# Mutating a nanobody against a DUF86 domain-containing protein

The starting design was a 113-residue nanobody with no well-defined position on its target, a DUF86 domain-containing protein from the Patescibacteria group. Every structure and binding outcome here came from a computed prediction, not a measurement.

Target sequence: MTAAKYTLATHLNHLRQFTKKQKEYQKKVSQKTFLTDEMAQDALLKSLERVLESVITISNMIIAEEDFKKPETKQNAFEILASEKVITKILSKKLEGVAGFRNILIHDYIDLNLKLAYRNAVKSMPVFDEFSKQIARHIKKS

Starting nanobody: QVQLVESGGGLVQPGRSLRLSCAASGYTLSYKIVAWYRQAPGKQRELVASIGLFDGTDYADSVKGRFTISRDNGKNTVYLQMNSLKPEDTAVYYCNVRGTGYWGQGTQVTVSS

Structure prediction before any mutation:
């Protein structure tokens, strides 16, 4: 396995670092603090965005490296990875949900439900951990 | 093609209950943020209830304790159980997948004597 696999492993390591940082922020920022402290809101949400961007980057790297056919607008990167058995279908659906949450953070910030955002951020951590696990397995098998 | 179809609206007396359904086709509602909005004549559309990607729920103050949002992934459907209905609940109710342009056409709820 070549420079491409080394580069992918480096990105996976960065994802794990970002996920660890997000978990640290979640320990420091209670739901009450998140609802009332704009600086805490920005820190936690921006850190979560960084995690999700890393997930998307890794997904696109695998699609490009493996030359998986990218469907038109009907199939996202996570669906492609699931159809190619790089990740499970259940994980793909969870990631699509988390990506939809990112779209709210980017495009609908003013209409953001902060209680729901906090709960989604906390409950998304196992999804990112499972993605890291399945990608590590993919790297080893290739 | 994505389609969201609301149903279950109607004319009811105050104090009665209705259950709204939002059924999706061409799109999977599991692990999505889905919300119910309502719009009364001459008023702005307002958020009524939402269900998060991991089934956490939140409600407008005006409906807390009376309305319950839920999701049935096997039927690809989100529900709004509306109890103890009041005339001020009269509106067209819409479901929406947050972060998308996907909206249903709405279902009319009228609460009147």
């Amino acid at each position: 396995m070549t420079a491409a696999k080394y580069t992918l492993a480096t990105h996976l390591n960065h994802l794990r670092q970002f996920t660890k940082k997000q978990k640290e922020y979640q320990k420091k920022v209670s739901q009450k603090t998140f609802l009332t402290d704009e600086m805490a809101q920005d820190a936690l949400l921006k850190s979560l965005e960084r995690v999700l961007e890393s997930v998307i980057t890794i997904s696109n790297m695998i699609i490009a490296e493996e030359d998986f056919k990218k469907p038109e607008t009907k199939q996202n990167a996570f669906e492609i990875l699931a159809s190619e058995k790089v990740i499970t279908k259940i994980l793909s659906k969870k990631l699509e949900g988390v990506a939809g949450f990112r779209n709210i953070l980017i495009h609908d910030y003013i209409d953001l439900n902060l209680k729901l955002a906090y709960r989604n951020a906390v409950k998304s951590m196992p999804v990112f951990d499972e993605f890291s696990k399945q990608i590590a397995r993919h790297i080893k098998k290739s | 093609q994505v389609q969201l179809v609301e149903s279950g609206g109607g004319l009811v007396q105050p104090g009665r209950s209705l259950r709204l359904s939002c059924a999706a086709s061409g799109y999977t509602l599991s692990y999505k943020i889905v919300a119910w909005y309502r719009q009364a004549p001459g008023k702005q559309r307002e958020l009524v209830a939402s269900i998060g990607l991991f089934d956490g729920t939140d409600y407008a103050d005006s409906v807390k304790g009376r309305f319950t949002i839920s999701r049935d992934n096997g039927k690809n459907t989100v529900y709004l159980q509306m109890n103890s209905l009041k005339p001020e609940d009269t509106a067209v109710y819409y479901c929406n997948v947050r972060g998308t342009g996907y909206w249903g056409q709405g279902t009319q709820v009228t609460v009147s004597s």

Residues are numbered sequentially along each chain, not by an antibody scheme. Each variant was made from, and compared with, the best design so far, called the parent sequence.

## The CDR3 and CDR2 loops

The mutation G99A, in CDR3, decreased predicted affinity. It added a methyl group to a flexible residue, but neither design docked reliably, so no contact could explain the loss.

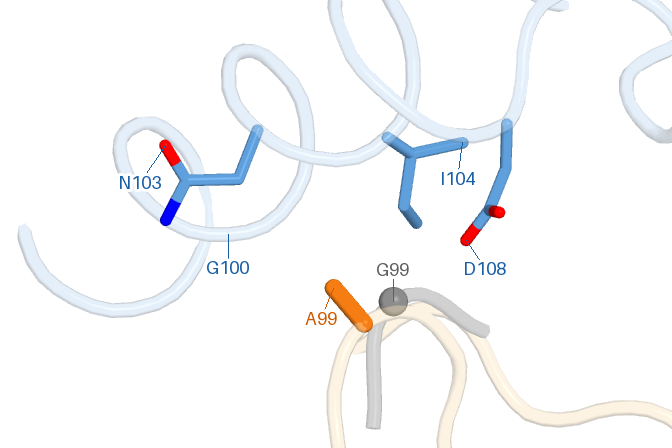
G99A near target N103, I104 and D108, with the old side chain gray, the new one orange and target residues blue. Dashes in these pictures mark polar contacts in a single prediction; the text follows the consensus of the predictions, so the two can differ.

With F54I, in CDR2, predicted binding was weaker. A branched side chain replaced the aromatic ring, and the nanobody still lacked a settled position. The starting design remained the parent sequence.

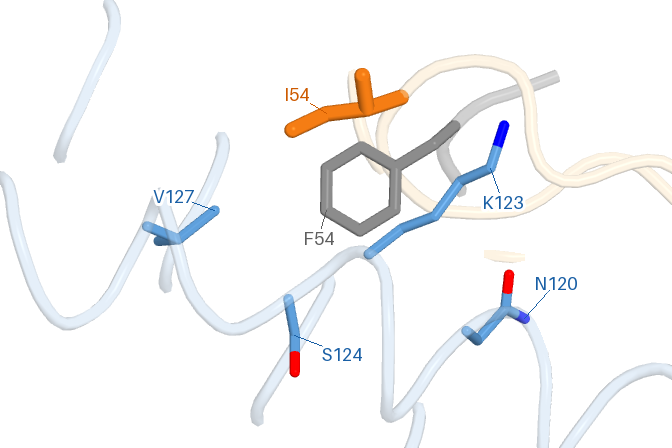
F54I with target N120, K123, S124 and V127.

L53P, one residue earlier, greatly increased predicted affinity. The nanobody now took up a defined position, with P53 against G97 and F101 on a target helix. Proline restricts the backbone and may have held CDR2 in a shape suited to this surface, where a glycine allows close approach. This variant became the parent sequence.

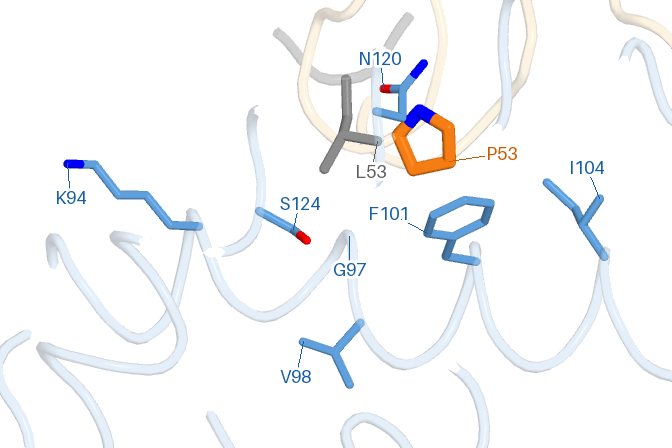
L53P with target G97, V98, F101 and N120.

Combining F54M, D55Y and D58E in CDR2 made predicted binding much weaker. In the parent sequence, F54 lay among target G97, V98, F101, N120, S124 and V127, a partly hydrophobic patch suited to a broad ring. Binder F54 and D55 made backbone hydrogen bonds to target N120, and binder D58 formed a salt bridge with target R119. The variant had no reliable placement, and no single mutation could be blamed.

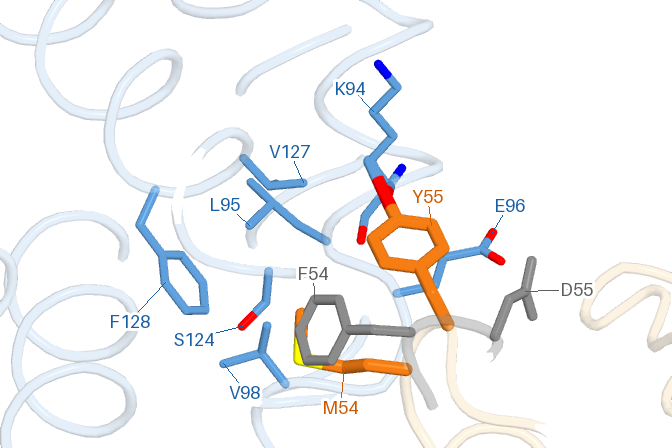
F54M and D55Y with target K94, V98, S124 and V127.

The CDR2 mutations G52N, P53T and D55E together lowered predicted affinity sharply. Binder G52 had grazed target L116 and N120, next to the packing of P53 and the hydrogen bond of D55, but the variant's position was uncertain. Crowding at position 52 or loss of the proline's rigidity might have contributed.

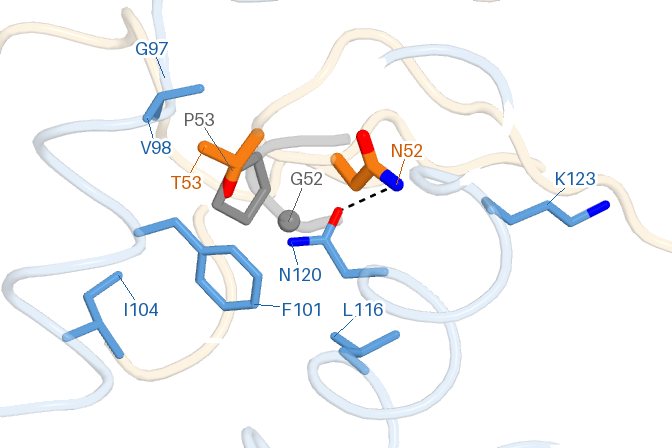
P53T and G52N with target G97, F101, L116 and N120.

P53I alone gave a much lower predicted affinity. The proline's fit against target G97 and F101 gave way to an undefined arrangement. Since leucine and isoleucine are both hydrophobic, proline's advantage probably lay in its compact ring and constrained backbone.

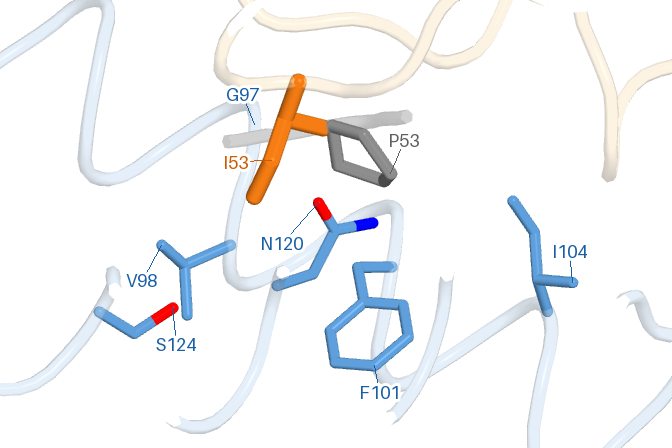
P53I with target G97, V98 and F101.

## CDR1 and the far end of CDR2

For I33Y, in CDR1, predicted binding was far weaker. The isoleucine had rested against target I104 and L116, a natural match of aliphatic side chains. With tyrosine in this parent sequence, the nanobody had no dependable position, leaving no new contacts to explain the result.

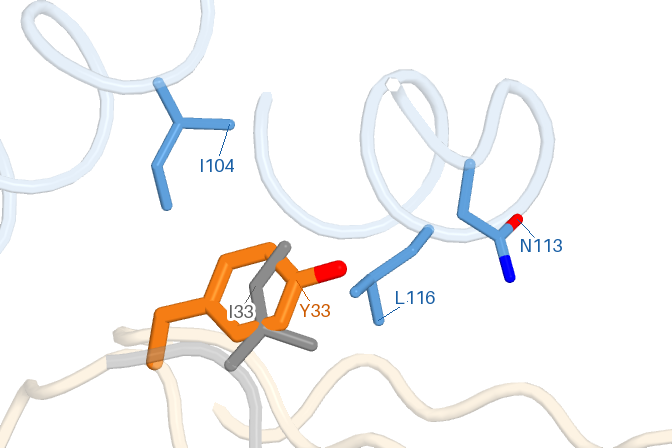
I33Y with target I104, N113 and L116.

When D55E, G56Q and D58W entered CDR2 together, predicted affinity decreased steeply. Binder D55 and G56 had made backbone hydrogen bonds to target N120, while D58 had met target K115 and R119. The variant no longer docked convincingly. Glycine permits turns that other residues resist, so its loss may have mattered, though it was not tested alone.

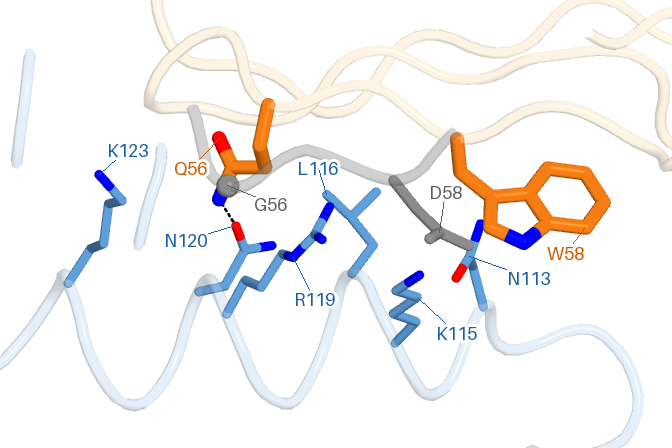
G56Q and D58W with target K115, L116, R119 and N120.

T28D, in CDR1, lowered predicted affinity. The threonine had made no lasting contact, whereas the aspartate formed a salt bridge with target K93. Elsewhere, the bridge between binder D58 and target R119 disappeared. An exposed charge pair often barely repays the cost of shedding water, which may be why the new one brought no net gain.

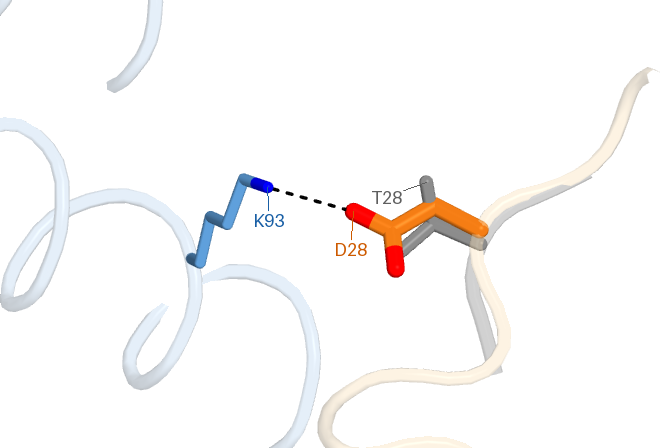
T28D near target K93, with the old binder laid onto the new pose.

A variant carrying V34I in CDR1, D58A in CDR2 and G101D in CDR3 had higher predicted affinity. Binder positions 34 and 101 made no persistent target contact before or after. A58 gave up the salt bridge to target R119 but kept touching K115 and reached L116, a suitable partner for a methyl group. Binder T57 also lost its backbone hydrogen bond to target R119. The gain could not be assigned to one mutation, and all three were carried forward.

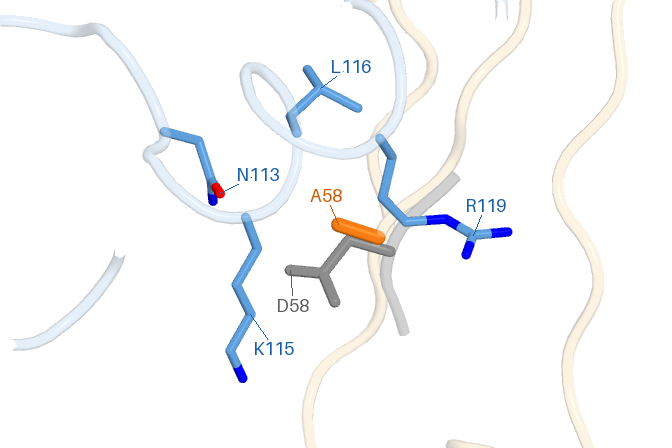
D58A with target N113, K115, L116 and R119.

## The loops against the target helices

Y31F, G52A and G99T, one in each CDR, made predicted binding much weaker. Without its hydroxyl, binder residue 31 lay against target Q75 and E96 instead of E96 and G97. A52 pressed on target L116 and N120, which glycine had only brushed, and residue 99 still skimmed target D108. Binder T57 regained its hydrogen bond, but S50 lost target L116 and P53 lost target F101. The added methyl at position 52 may have displaced its neighbors, although the other mutations could have contributed.

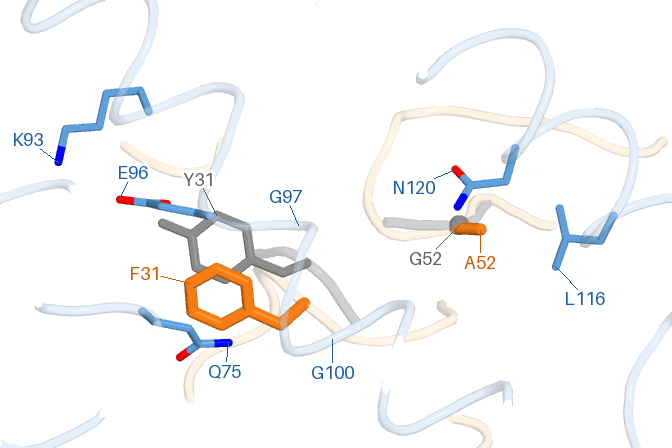
Y31F and G52A with target Q75, E96, G97, L116 and N120.

After F54N in CDR2, predicted affinity was far lower. The phenylalanine had spanned target G97, V98, F101, N120, K123, S124 and F128, and without it the nanobody had no clear placement. A small polar amide probably could not cover the nonpolar surface between these helices.

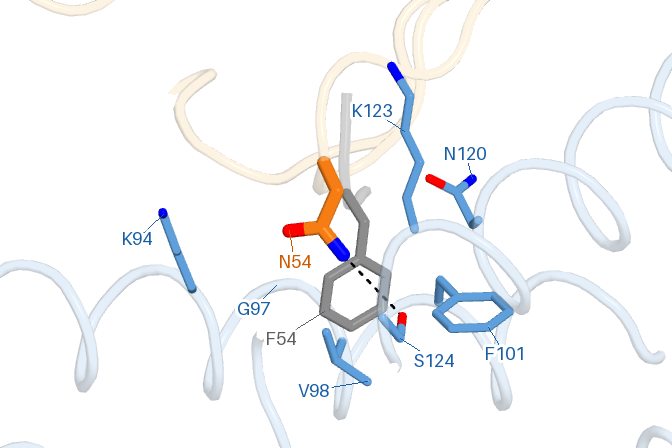
F54N with target V98, F101, N120 and S124.

I33Y, made again in the current parent sequence, greatly increased predicted affinity. The tyrosine kept isoleucine's contacts with target I104 and L116 and extended to G100, F101 and N120. In CDR2, P53 traded target F101 for N120, F54 traded target G97 for K94, and T57 recovered its backbone hydrogen bond to target R119. Binder Y31 left target E96. This variant became the parent sequence.

The same mutation had thus given opposite outcomes in backgrounds differing only by V34I, D58A and G101D. One or more of these presumably let the larger ring settle against the helices, so a mutation rejected once can deserve another test after its surroundings change.

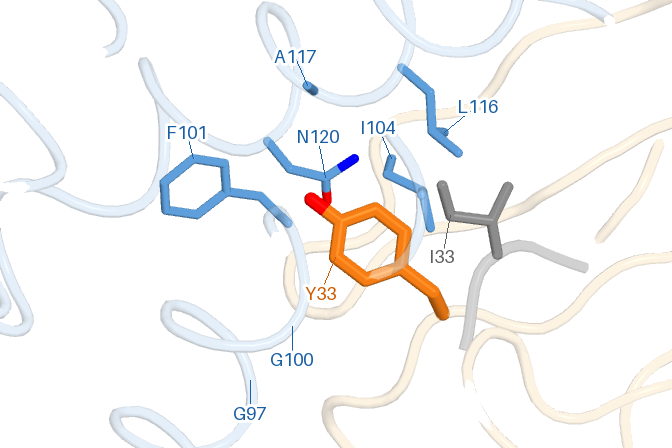
I33Y with target G100, F101, I104, L116 and N120.

Together, Y33F, P53V and G56F caused a large decrease in predicted affinity. They removed the tyrosine hydroxyl from CDR1 and both the proline ring and a flexible glycine from CDR2. All three original residues had contacted target N120, and the variant could not be placed with confidence. The earlier results at position 53 made the lost proline a plausible cause, without excluding the others.

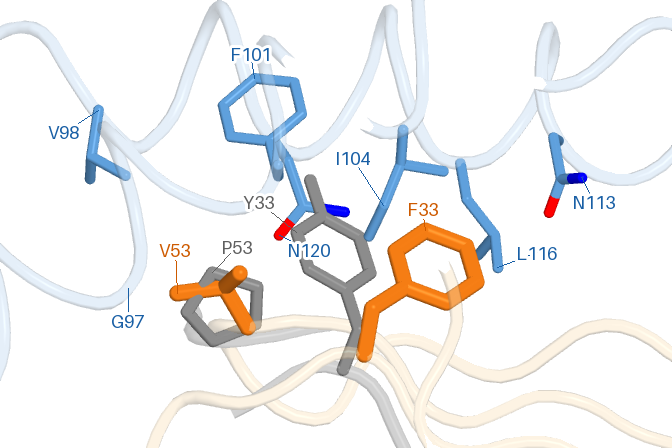
Y33F and P53V with target G97, F101, I104, L116 and N120.

## Charged residues around the interface

With D55Y alone in CDR2, predicted binding was much weaker. The aspartate had lightly touched target N120 and K123, whereas the tyrosine lay against R119 and K123 and made a backbone hydrogen bond to N120. The nanobody shifted, gaining contacts with target D108, D111 and N113. However, binder Y33 lost target G100, L47 lost target L112, and G56 lost its hydrogen bond to target N120. The local gain apparently came at the expense of the wider fit.

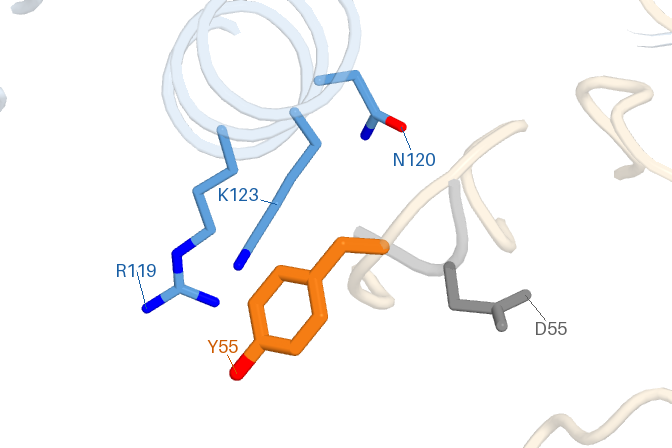
D55Y with target R119, N120 and K123.

G99K, in CDR3, sharply decreased predicted affinity. Where glycine had grazed target N103, lysine formed salt bridges with target D108 and D111. Binder F54 gained target F101, but Y33 lost target G100 and N120, and L47 lost target L112. The charges were complementary, yet accommodating the long side chain seemed to disturb more valuable packing.

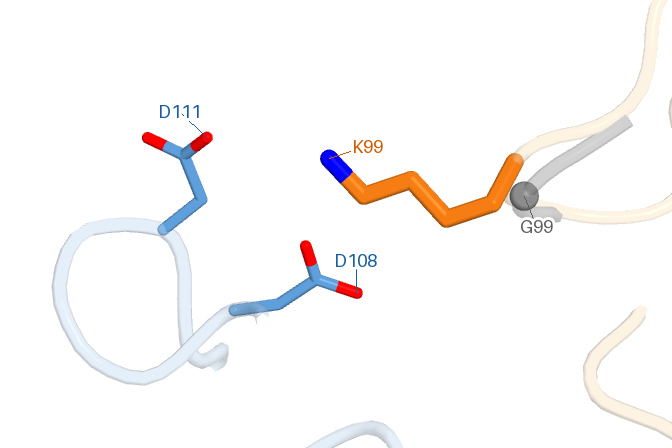
G99K near target D108 and D111, with the old binder laid onto the new pose.

Pairing S30N and Y33E in CDR1 with G99K gave a far lower predicted affinity. Binder residue 30 still made no lasting contact, K99 formed a salt bridge with target D108, and E33 kept only target L116 among the tyrosine's partners. The nanobody moved, rearranging the contacts of Y31 and F54, separating P53 from target N120 and breaking the hydrogen bond from T57 to target R119. A carboxylate probably suited the largely nonpolar patch poorly, although G99K had already been harmful alone.

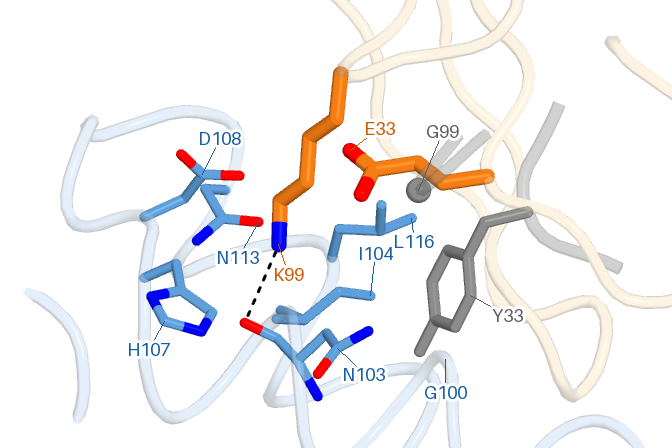
Y33E and G99K with target G100, I104, D108 and L116.

A58K, in CDR2, left predicted binding far weaker. The alanine had nestled against target L112 and L116, while the lysine variant found no settled position. A long cationic side chain may have fitted badly beside these leucines or been repelled by nearby target K115.

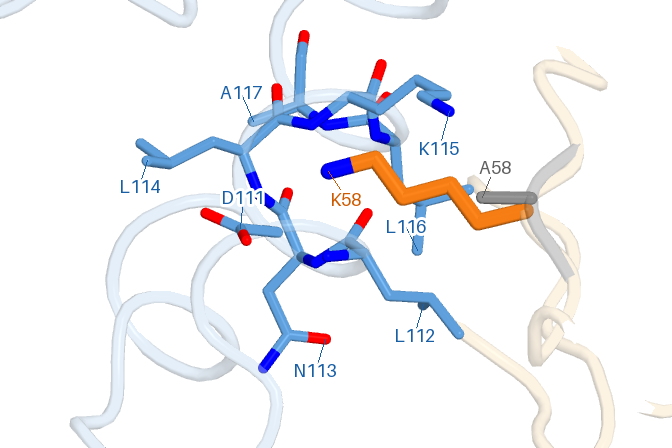
A58K near target L112, K115 and L116, with the variant laid onto the earlier design's pose.

## The whole interface

The best design carried I33Y, V34I, L53P, D58A and G101D. Its predicted affinity was far higher than that of the starting design, and its interface was modelled with confidence.

Final nanobody: QVQLVESGGGLVQPGRSLRLSCAASGYTLSYKYIAWYRQAPGKQRELVASIGPFDGTAYADSVKGRFTISRDNGKNTVYLQMNSLKPEDTAVYYCNVRGTDYWGQGTQVTVSS

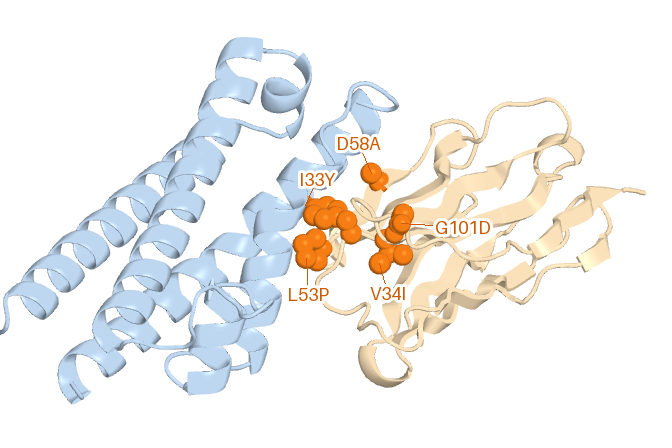
The final complex, with the target pale blue, the binder pale orange and side chains that differ from the start as orange spheres.

The predictions favored a binder that covered the target's helices with rings. Proline at position 53 lay against target G97 and N120, and phenylalanine at 54 bridged the surface from target K94 and V98 to S124 and V127. Tyrosine at 33 covered target G100, F101, I104, L116 and N120, but helped only in the background containing I34, A58 and D101. At the margins, binder Y31 met target I90, K93 and K94, framework R45 and L47 made backbone hydrogen bonds to target Y109, and binder R98 contacted target I104 and N113.

Small binder residues completed the favored arrangement: glycine at 52, 56 and 99, and alanine at 58 beside the target's leucines, although positions 52 and 56 were never changed alone. G56 and T57 supplied backbone hydrogen bonds to target N120 and R119, respectively. The predictions argued against replacing P53 or F54, placing tyrosine at 55 or lysine at 58 or 99, and adding peripheral salt bridges at the cost of existing contacts.